# Reshaping a minibinder against an Immunity protein 35 domain

The target was an Immunity protein 35 domain-containing protein from Streptomycetaceae.

Target sequence: MITQEQALAKAQAWLNEGAPEGAGREVRFREFDLGWVVWAAPAPLEVDPVTGQVRPPADLGDSTGVVDRGTGELSTWPSIPIEAVIAEYQERQAGR

Starting binder sequence: SNPYLEPADAMLEVLKWLLAQLEKGNTKYIPEIRKILARHYPAFKKHGLKDHIKVSEKIMKYIN

Modelled complex:
Amino acid sequence: MITQEQALAKAQAWLNEGAPEGAGREVRFREFDLGWVVWAAPAPLEVDPVTGQVRPPADLGDSTGVVDRGTGELSTWPSIPIEAVIAEYQERQAGR
Amino acid sequence: SNPYLEPADAMLEVLKWLLAQLEKGNTKYIPEIRKILARHYPAFKKHGLKDHIKVSEKIMKYIN
Repeated sequence: MITQEQALAKAQAWLNEGAPEGAGREVRFREFDLGWVVWAAPAPLEVDPVTGQVRPPADLGDSTGVVDRGTGELSTWPSIPIEAVIAEYQERQAGR
Repeated sequence: SNPYLEPADAMLEVLKWLLAQLEKGNTKYIPEIRKILARHYPAFKKHGLKDHIKVSEKIMKYIN
């Protein structure tokens, strides 16, 4: 059984793993009965001030995470709606 | 009033941007596109994310 503070610390470490100093992104989260869904706040798309073209974000393949309340285990999930992540997580745990 | 996109919305913006690059003839991101689609596309299909599916399948026509 872990606290929200512990879960967010784990999510912060995971989402910013290998990030250069000062490049870390803020953690966003949604609590539900089995734990926390966690994700990085998206970096704003940079616009080249000379050309006006949008440059890509640094990580094009961001994932969503879930931290389990009982075990503290972090699992990775596709970038689908948060409610779908919660529902799939609840279904997986009920099938155990 | 939420200034931050949720993961699915951010992913759709990335997919649209990648498709636009392919439409311009830019093939630089094809390896990353393959990683993105392998990781996420099955879930788009499973959850009926129609816009994500449509853009992903257009991308697939360019890289197949």

Every structure and effect described here was computed, and none was confirmed by experiment.

## The first helix and the target's S79–P81 loop

The first mutant combined P7Y and E32F. In the starting binder, the initial incumbent, P7 in the first helix nestled against target W39, S79 and I82, while E32 in the second helix touched target L60. The predicted outcome was a large loss of affinity. The mutant could not be placed reliably on the target. Tyrosine may have been too large for the proline's niche, but neither swap was tested alone.

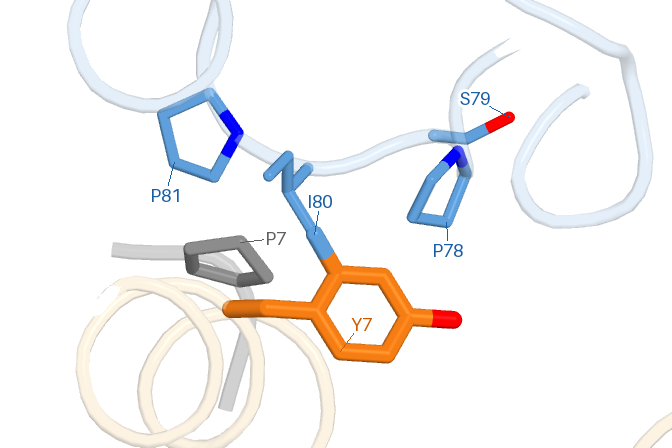
P7Y near target P78, S79, I80 and P81, with the old binder laid onto the new pose, the old side chain gray, the new one orange and target residues blue. These views use one predicted model apiece and draw its polar contacts as dashes; a bond that most other predictions lack is treated as absent in the text.

The next mutant paired A8L with E32I. Binder A8 had rested on target I80 and P81, and E32 on target L60. The model's verdict was a severely impaired binder. No trustworthy pose emerged, so crowding of the loop by leucine and the loss of an acidic side chain both remained possible causes.

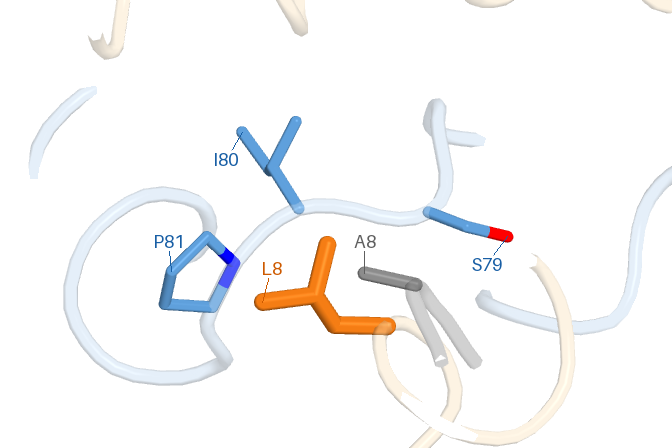
A8L beside target S79, I80 and P81.

A8L was also tried with Y4Q and L18F. Besides A8's contact with the loop, binder Y4 had leaned on target R28, and L18 had grazed target L60. Binding dropped steeply, per the model, and the binder's placement was uncertain. The recurrence of A8L cast suspicion on it without isolating it.

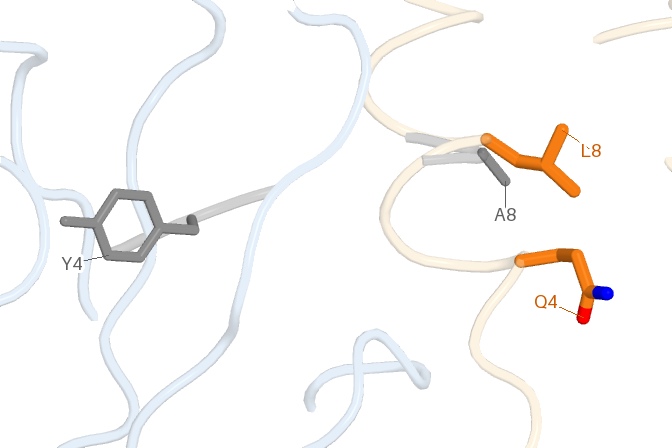
A8L and Y4Q, with the old binder laid onto the new pose and no target residue drawn.

Another mutant joined A8Q, again facing target I80 and P81, to H47M. Binder H47, in the second helix, had touched target I80, A84 and E88 and hydrogen-bonded to E88. The prediction was a loss of affinity. Q8 kept the alanine's partners, and M47 still met I80 and A84 but let go of E88. Binder L49 also lost contact with I80. Methionine cannot donate a side-chain hydrogen bond to a carboxylate, which may explain part of the cost.

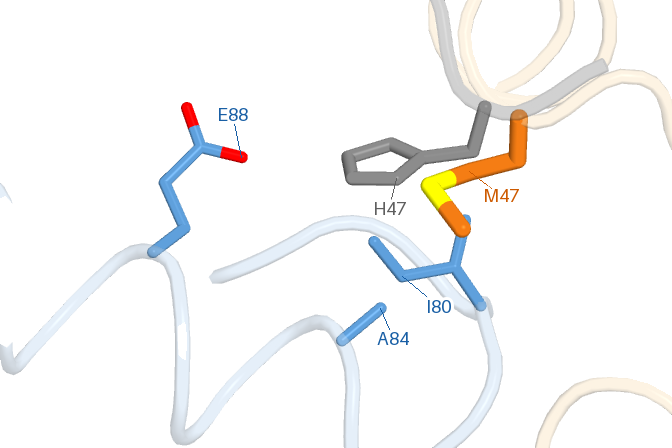
H47M with target I80, A84 and E88.

## The first helix and the strands around target W39

E6W and M11L came together. Binder E6 had formed a salt bridge with target R30 and touched I82, while binder M11 lay against target S79. The computed verdict was an impaired binder. W6 settled against target W39 and L11 stayed on S79, but the salt bridge vanished, as did binder Y4's contact with target R28. The aromatic contact perhaps failed to repay the lost charge pair, although the branched leucine could also have hurt.

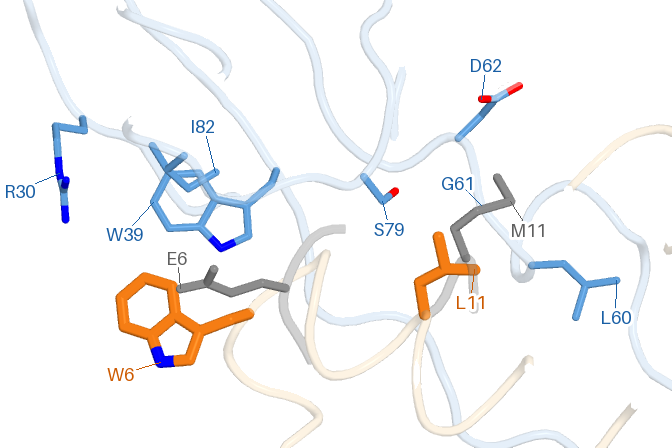
E6W and M11L among target R30, W39, L60, G61, D62, S79 and I82.

L5Y was tried alone, replacing a leucine that only brushed target W39 and P42. Modelled binding held about steady. Y5 reached target R28 and P42, and its backbone hydrogen-bonded to W39. Added contacts thus did not guarantee a better design, and the swap was not kept.

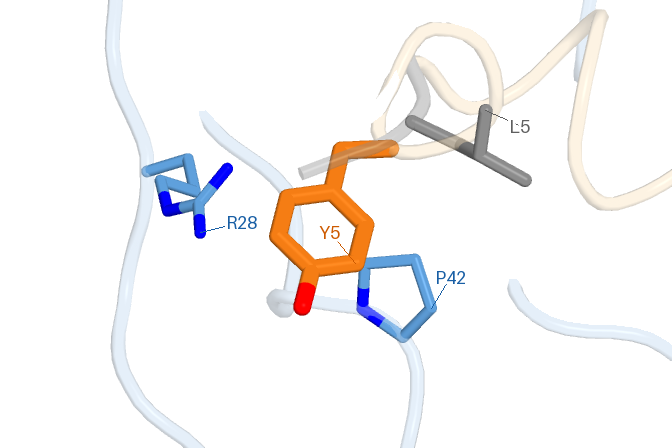
L5Y beside target R28 and P42.

L5I replaced the same lightly engaged leucine with its isomer. The predicted outcome was essentially no change in affinity. I5 rested on target P42. With both an aromatic and a branched side chain accepted, position 5 appeared tolerant, and the incumbent stood.

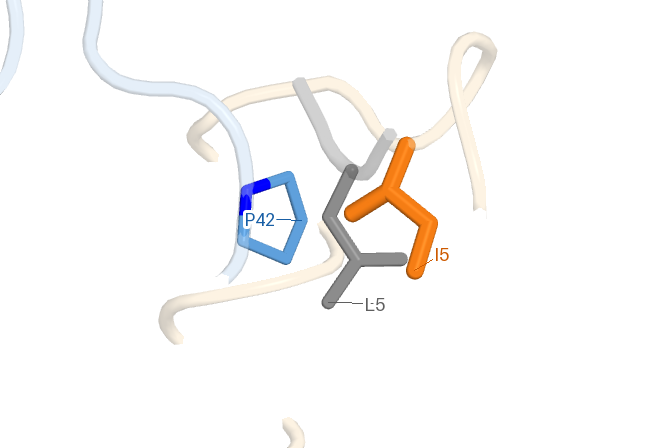
L5I beside target P42.

## Both helices around target S79 and I80

The next mutant carried F44H and L49F. Binder F44, in the second helix, had skimmed target S79 and I80, while L49, in the following loop, sat on target I80 and P81. The model judged it a badly impaired binder and gave no dependable pose. A polar histidine might have disturbed the binder's own packing, or a rigid phenylalanine might have crowded the target loop.

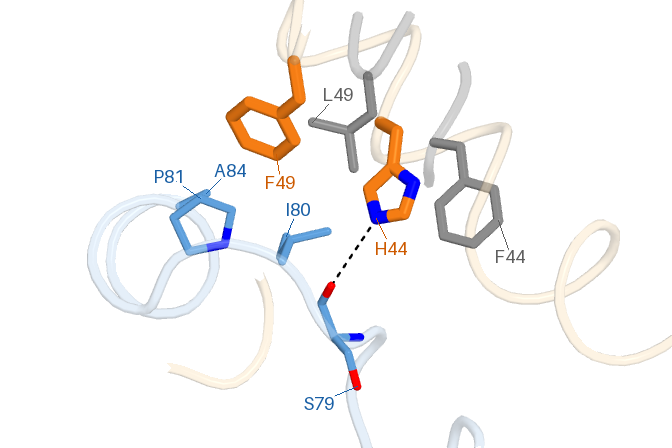
L49F and F44H with target S79, I80, P81 and A84.

M11W was tried by itself, at the methionine lying against target S79. Predicted binding fell sharply. The complex was too uncertain to read contacts from, but here a single swap was responsible. The bulky indole probably did not fit a space that suited a slender, flexible chain.

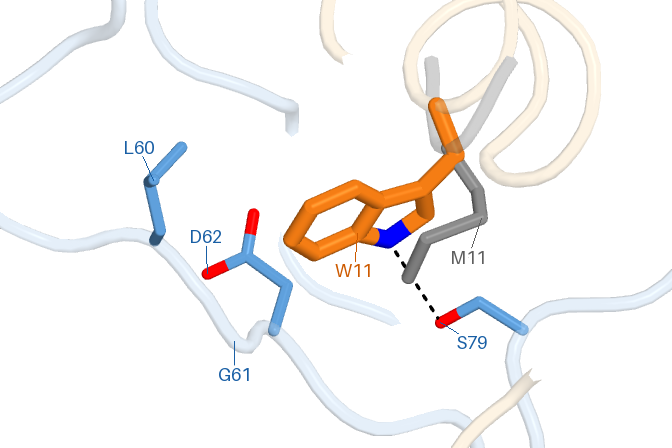
M11W near target L60, G61, D62 and S79.

A8L, F44Y and L49K then changed the two binder residues resting on target I80 and P81, along with the phenylalanine at the edge of S79 and I80. The computed outcome was a large loss of affinity, with no credible placement. Lysine would be a poor partner for that nonpolar patch, though added bulk at positions 8 or 44 could equally have been to blame.

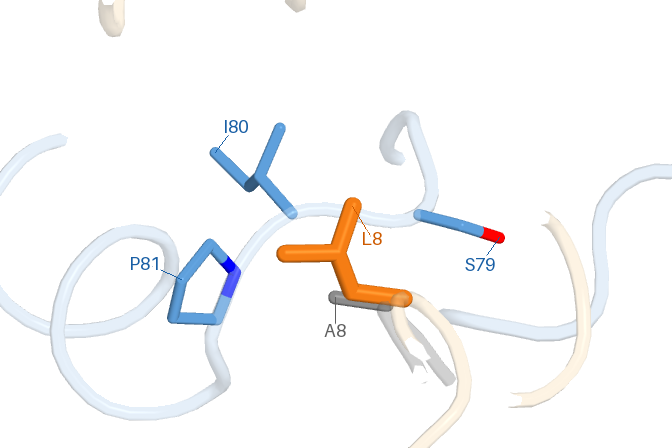
A8L next to target S79, I80 and P81.

## The second helix along target T76–E91

H47Q altered the histidine that touched target I80, A84 and E88 and hydrogen-bonded to E88. The modelled verdict was an improved binder, and this mutant replaced the starting design as incumbent. Q47 kept I80, A84 and the hydrogen bond, though it no longer packed against E88. Glutamine's amide can donate to a carboxylate, unlike the methionine tried earlier, which may be why it suited the site. The contacts did not explain its edge over histidine.

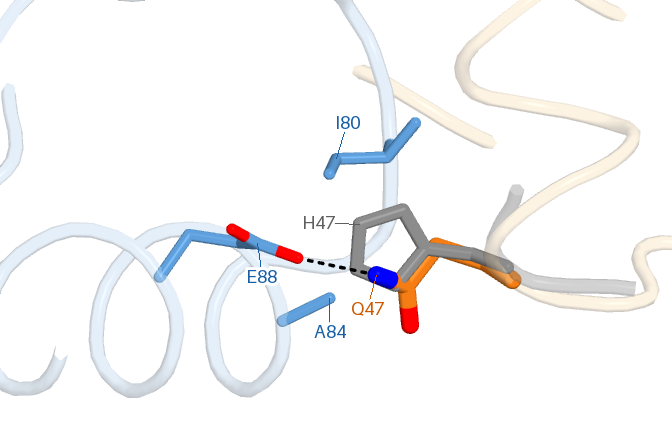
H47Q with target I80, A84 and E88.

R39F and A43Y were tried with Q47H, which restored the histidine. Binder R39 had hydrogen-bonded to target S63 and T76, A43 had touched target P78, and Q47 had engaged target I80, A84 and E88. Binding rose, per the model, making this the incumbent.

F39 lay across target T76, W77 and P78, and Y43 spanned target P78, I80 and E88. H47 touched target A84 and E88 and retained the hydrogen bond. Elsewhere, binder F44 closed onto target I80, while binder K46 gained packing with target E88 and a salt bridge to E91. The two new rings plausibly covered this largely nonpolar stretch better than a charged arginine and a small alanine had, but no swap could be credited separately.

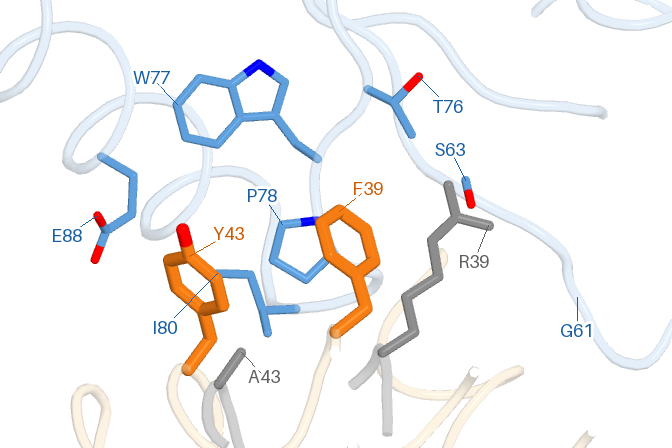
R39F and A43Y with target G61, S63, T76, W77, P78, I80 and E88.

## The first helix beside target P56 and L60

W17F shrank an aromatic residue that, in the incumbent, touched only target P56. The prediction was no appreciable change in affinity. F17 kept that contact, suggesting that a smaller ring was enough to cover the proline. The incumbent retained its tryptophan.

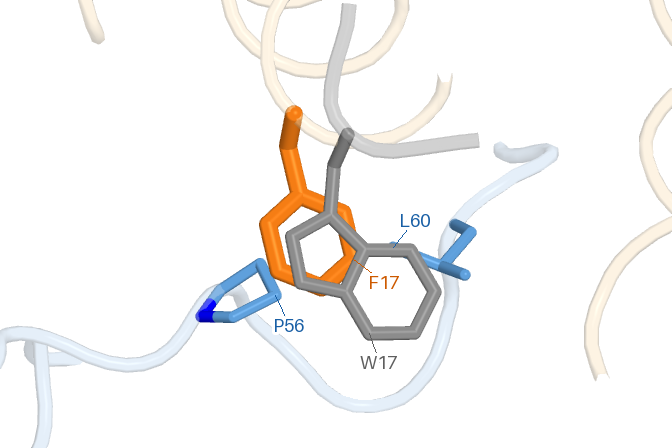
W17F beside target P56 and L60.

W17F was then paired with A10S. Binder W17 had rested on target P56, and A10 had no consistent partner in the incumbent. The model's verdict was an improved binder, and both swaps were carried forward. F17 touched target P56 and L60, while S10 merely grazed target P42. Farther off, binder Y4 gained contacts with target R30 and W39 and a backbone-to-backbone hydrogen bond with I82, as binder L5 left P42. Since W17F alone had been neutral, the gain seemed to need serine, alone or in combination, perhaps through a subtle reseating of the helix.

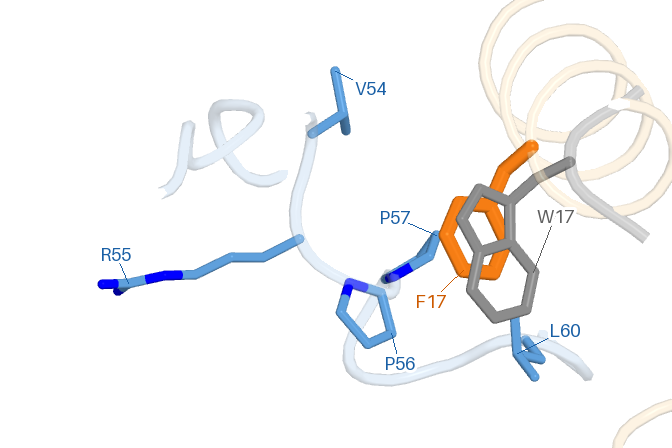
W17F with target V54, R55, P56, P57 and L60.

## Binder position 11 and its surroundings

M11S was tried with F44I. Binder M11 had lain against target S79, and F44 against target I80. Computed binding dropped steeply. S11 still touched S79 and hydrogen-bonded to its backbone, but I44 had no lasting target contact, the binder shifted, and Y4 lost its hold on target R30, W39 and I82. Shrinking two hydrophobic side chains probably removed support that a hydrogen bond could not replace.

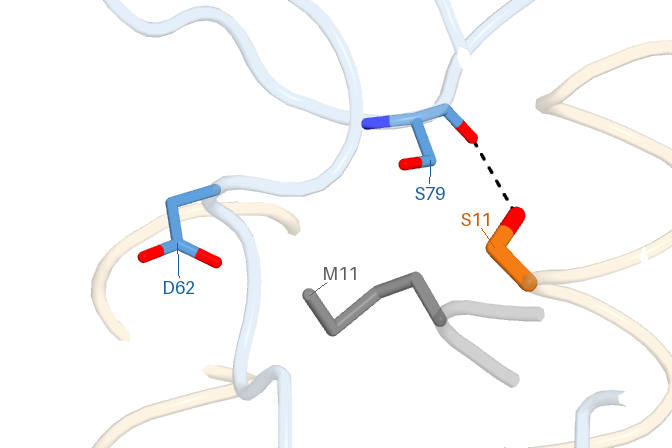
M11S near target D62 and S79.

M11S was also combined with E6Y. In the incumbent, M11 met target S79, while E6 formed a salt bridge with target R28, hydrogen-bonded to W39 and touched P42. The predicted outcome was a large loss of affinity. Y6 made only glancing contact with target W39 and I82, and S11 again bonded to the S79 backbone. Binder L5 gained a backbone hydrogen bond to W39, but Y4 lost the same contacts as before. Either the missing charge pair or the missing methionine could have loosened the helix.

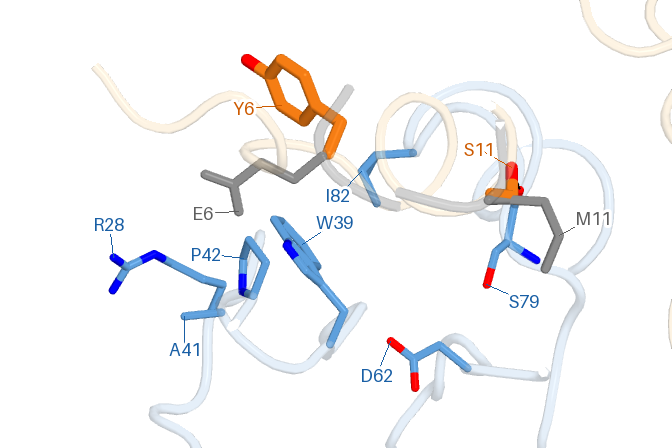
E6Y and M11S among target R28, W39, A41, P42, D62, S79 and I82.

## The whole interface

The best design carried A10S, W17F, R39F and A43Y, with histidine back at position 47. It was predicted to bind far better than the start, through a confidently modelled interface.

Final binder sequence: SNPYLEPADSMLEVLKFLLAQLEKGNTKYIPEIRKILAFHYPYFKKHGLKDHIKVSEKIMKYIN

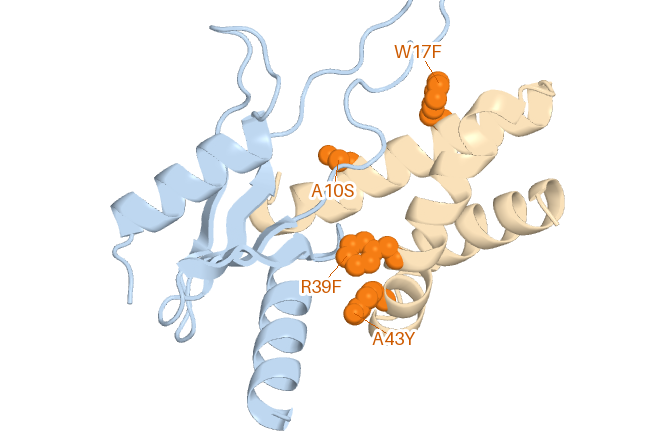
The final complex, with the target pale blue, the binder pale orange and side chains that differ from the start as orange spheres.

The predictions favored a binder fitted closely around the target's P78–P81 loop. That meant compact P7 and A8, flexible M11, hydrophobic F44 and L49, and H40 hydrogen-bonding to the backbone of target S79. Aromatic rings at binder positions 39 and 43, introduced together, extended the coverage along target T76 to I80.

Around that center, the favored designs matched polar partners: an acid at binder position 6 for target R28 or R30, a hydrogen-bond donor at 47 for target E88, and lysine at 46 for target E88 and E91. In the best design, binder Y4 held target R30, W39 and I82, while serine at 10 accompanied a phenylalanine at 17 that covered target P56 and L60.

The predictions disfavored tryptophan at binder position 11 most directly. They also went against every mutant that enlarged positions 7 or 8, removed the acid at 6 or 32, or replaced M11, F44 or L49, although those warnings rested mostly on combined swaps.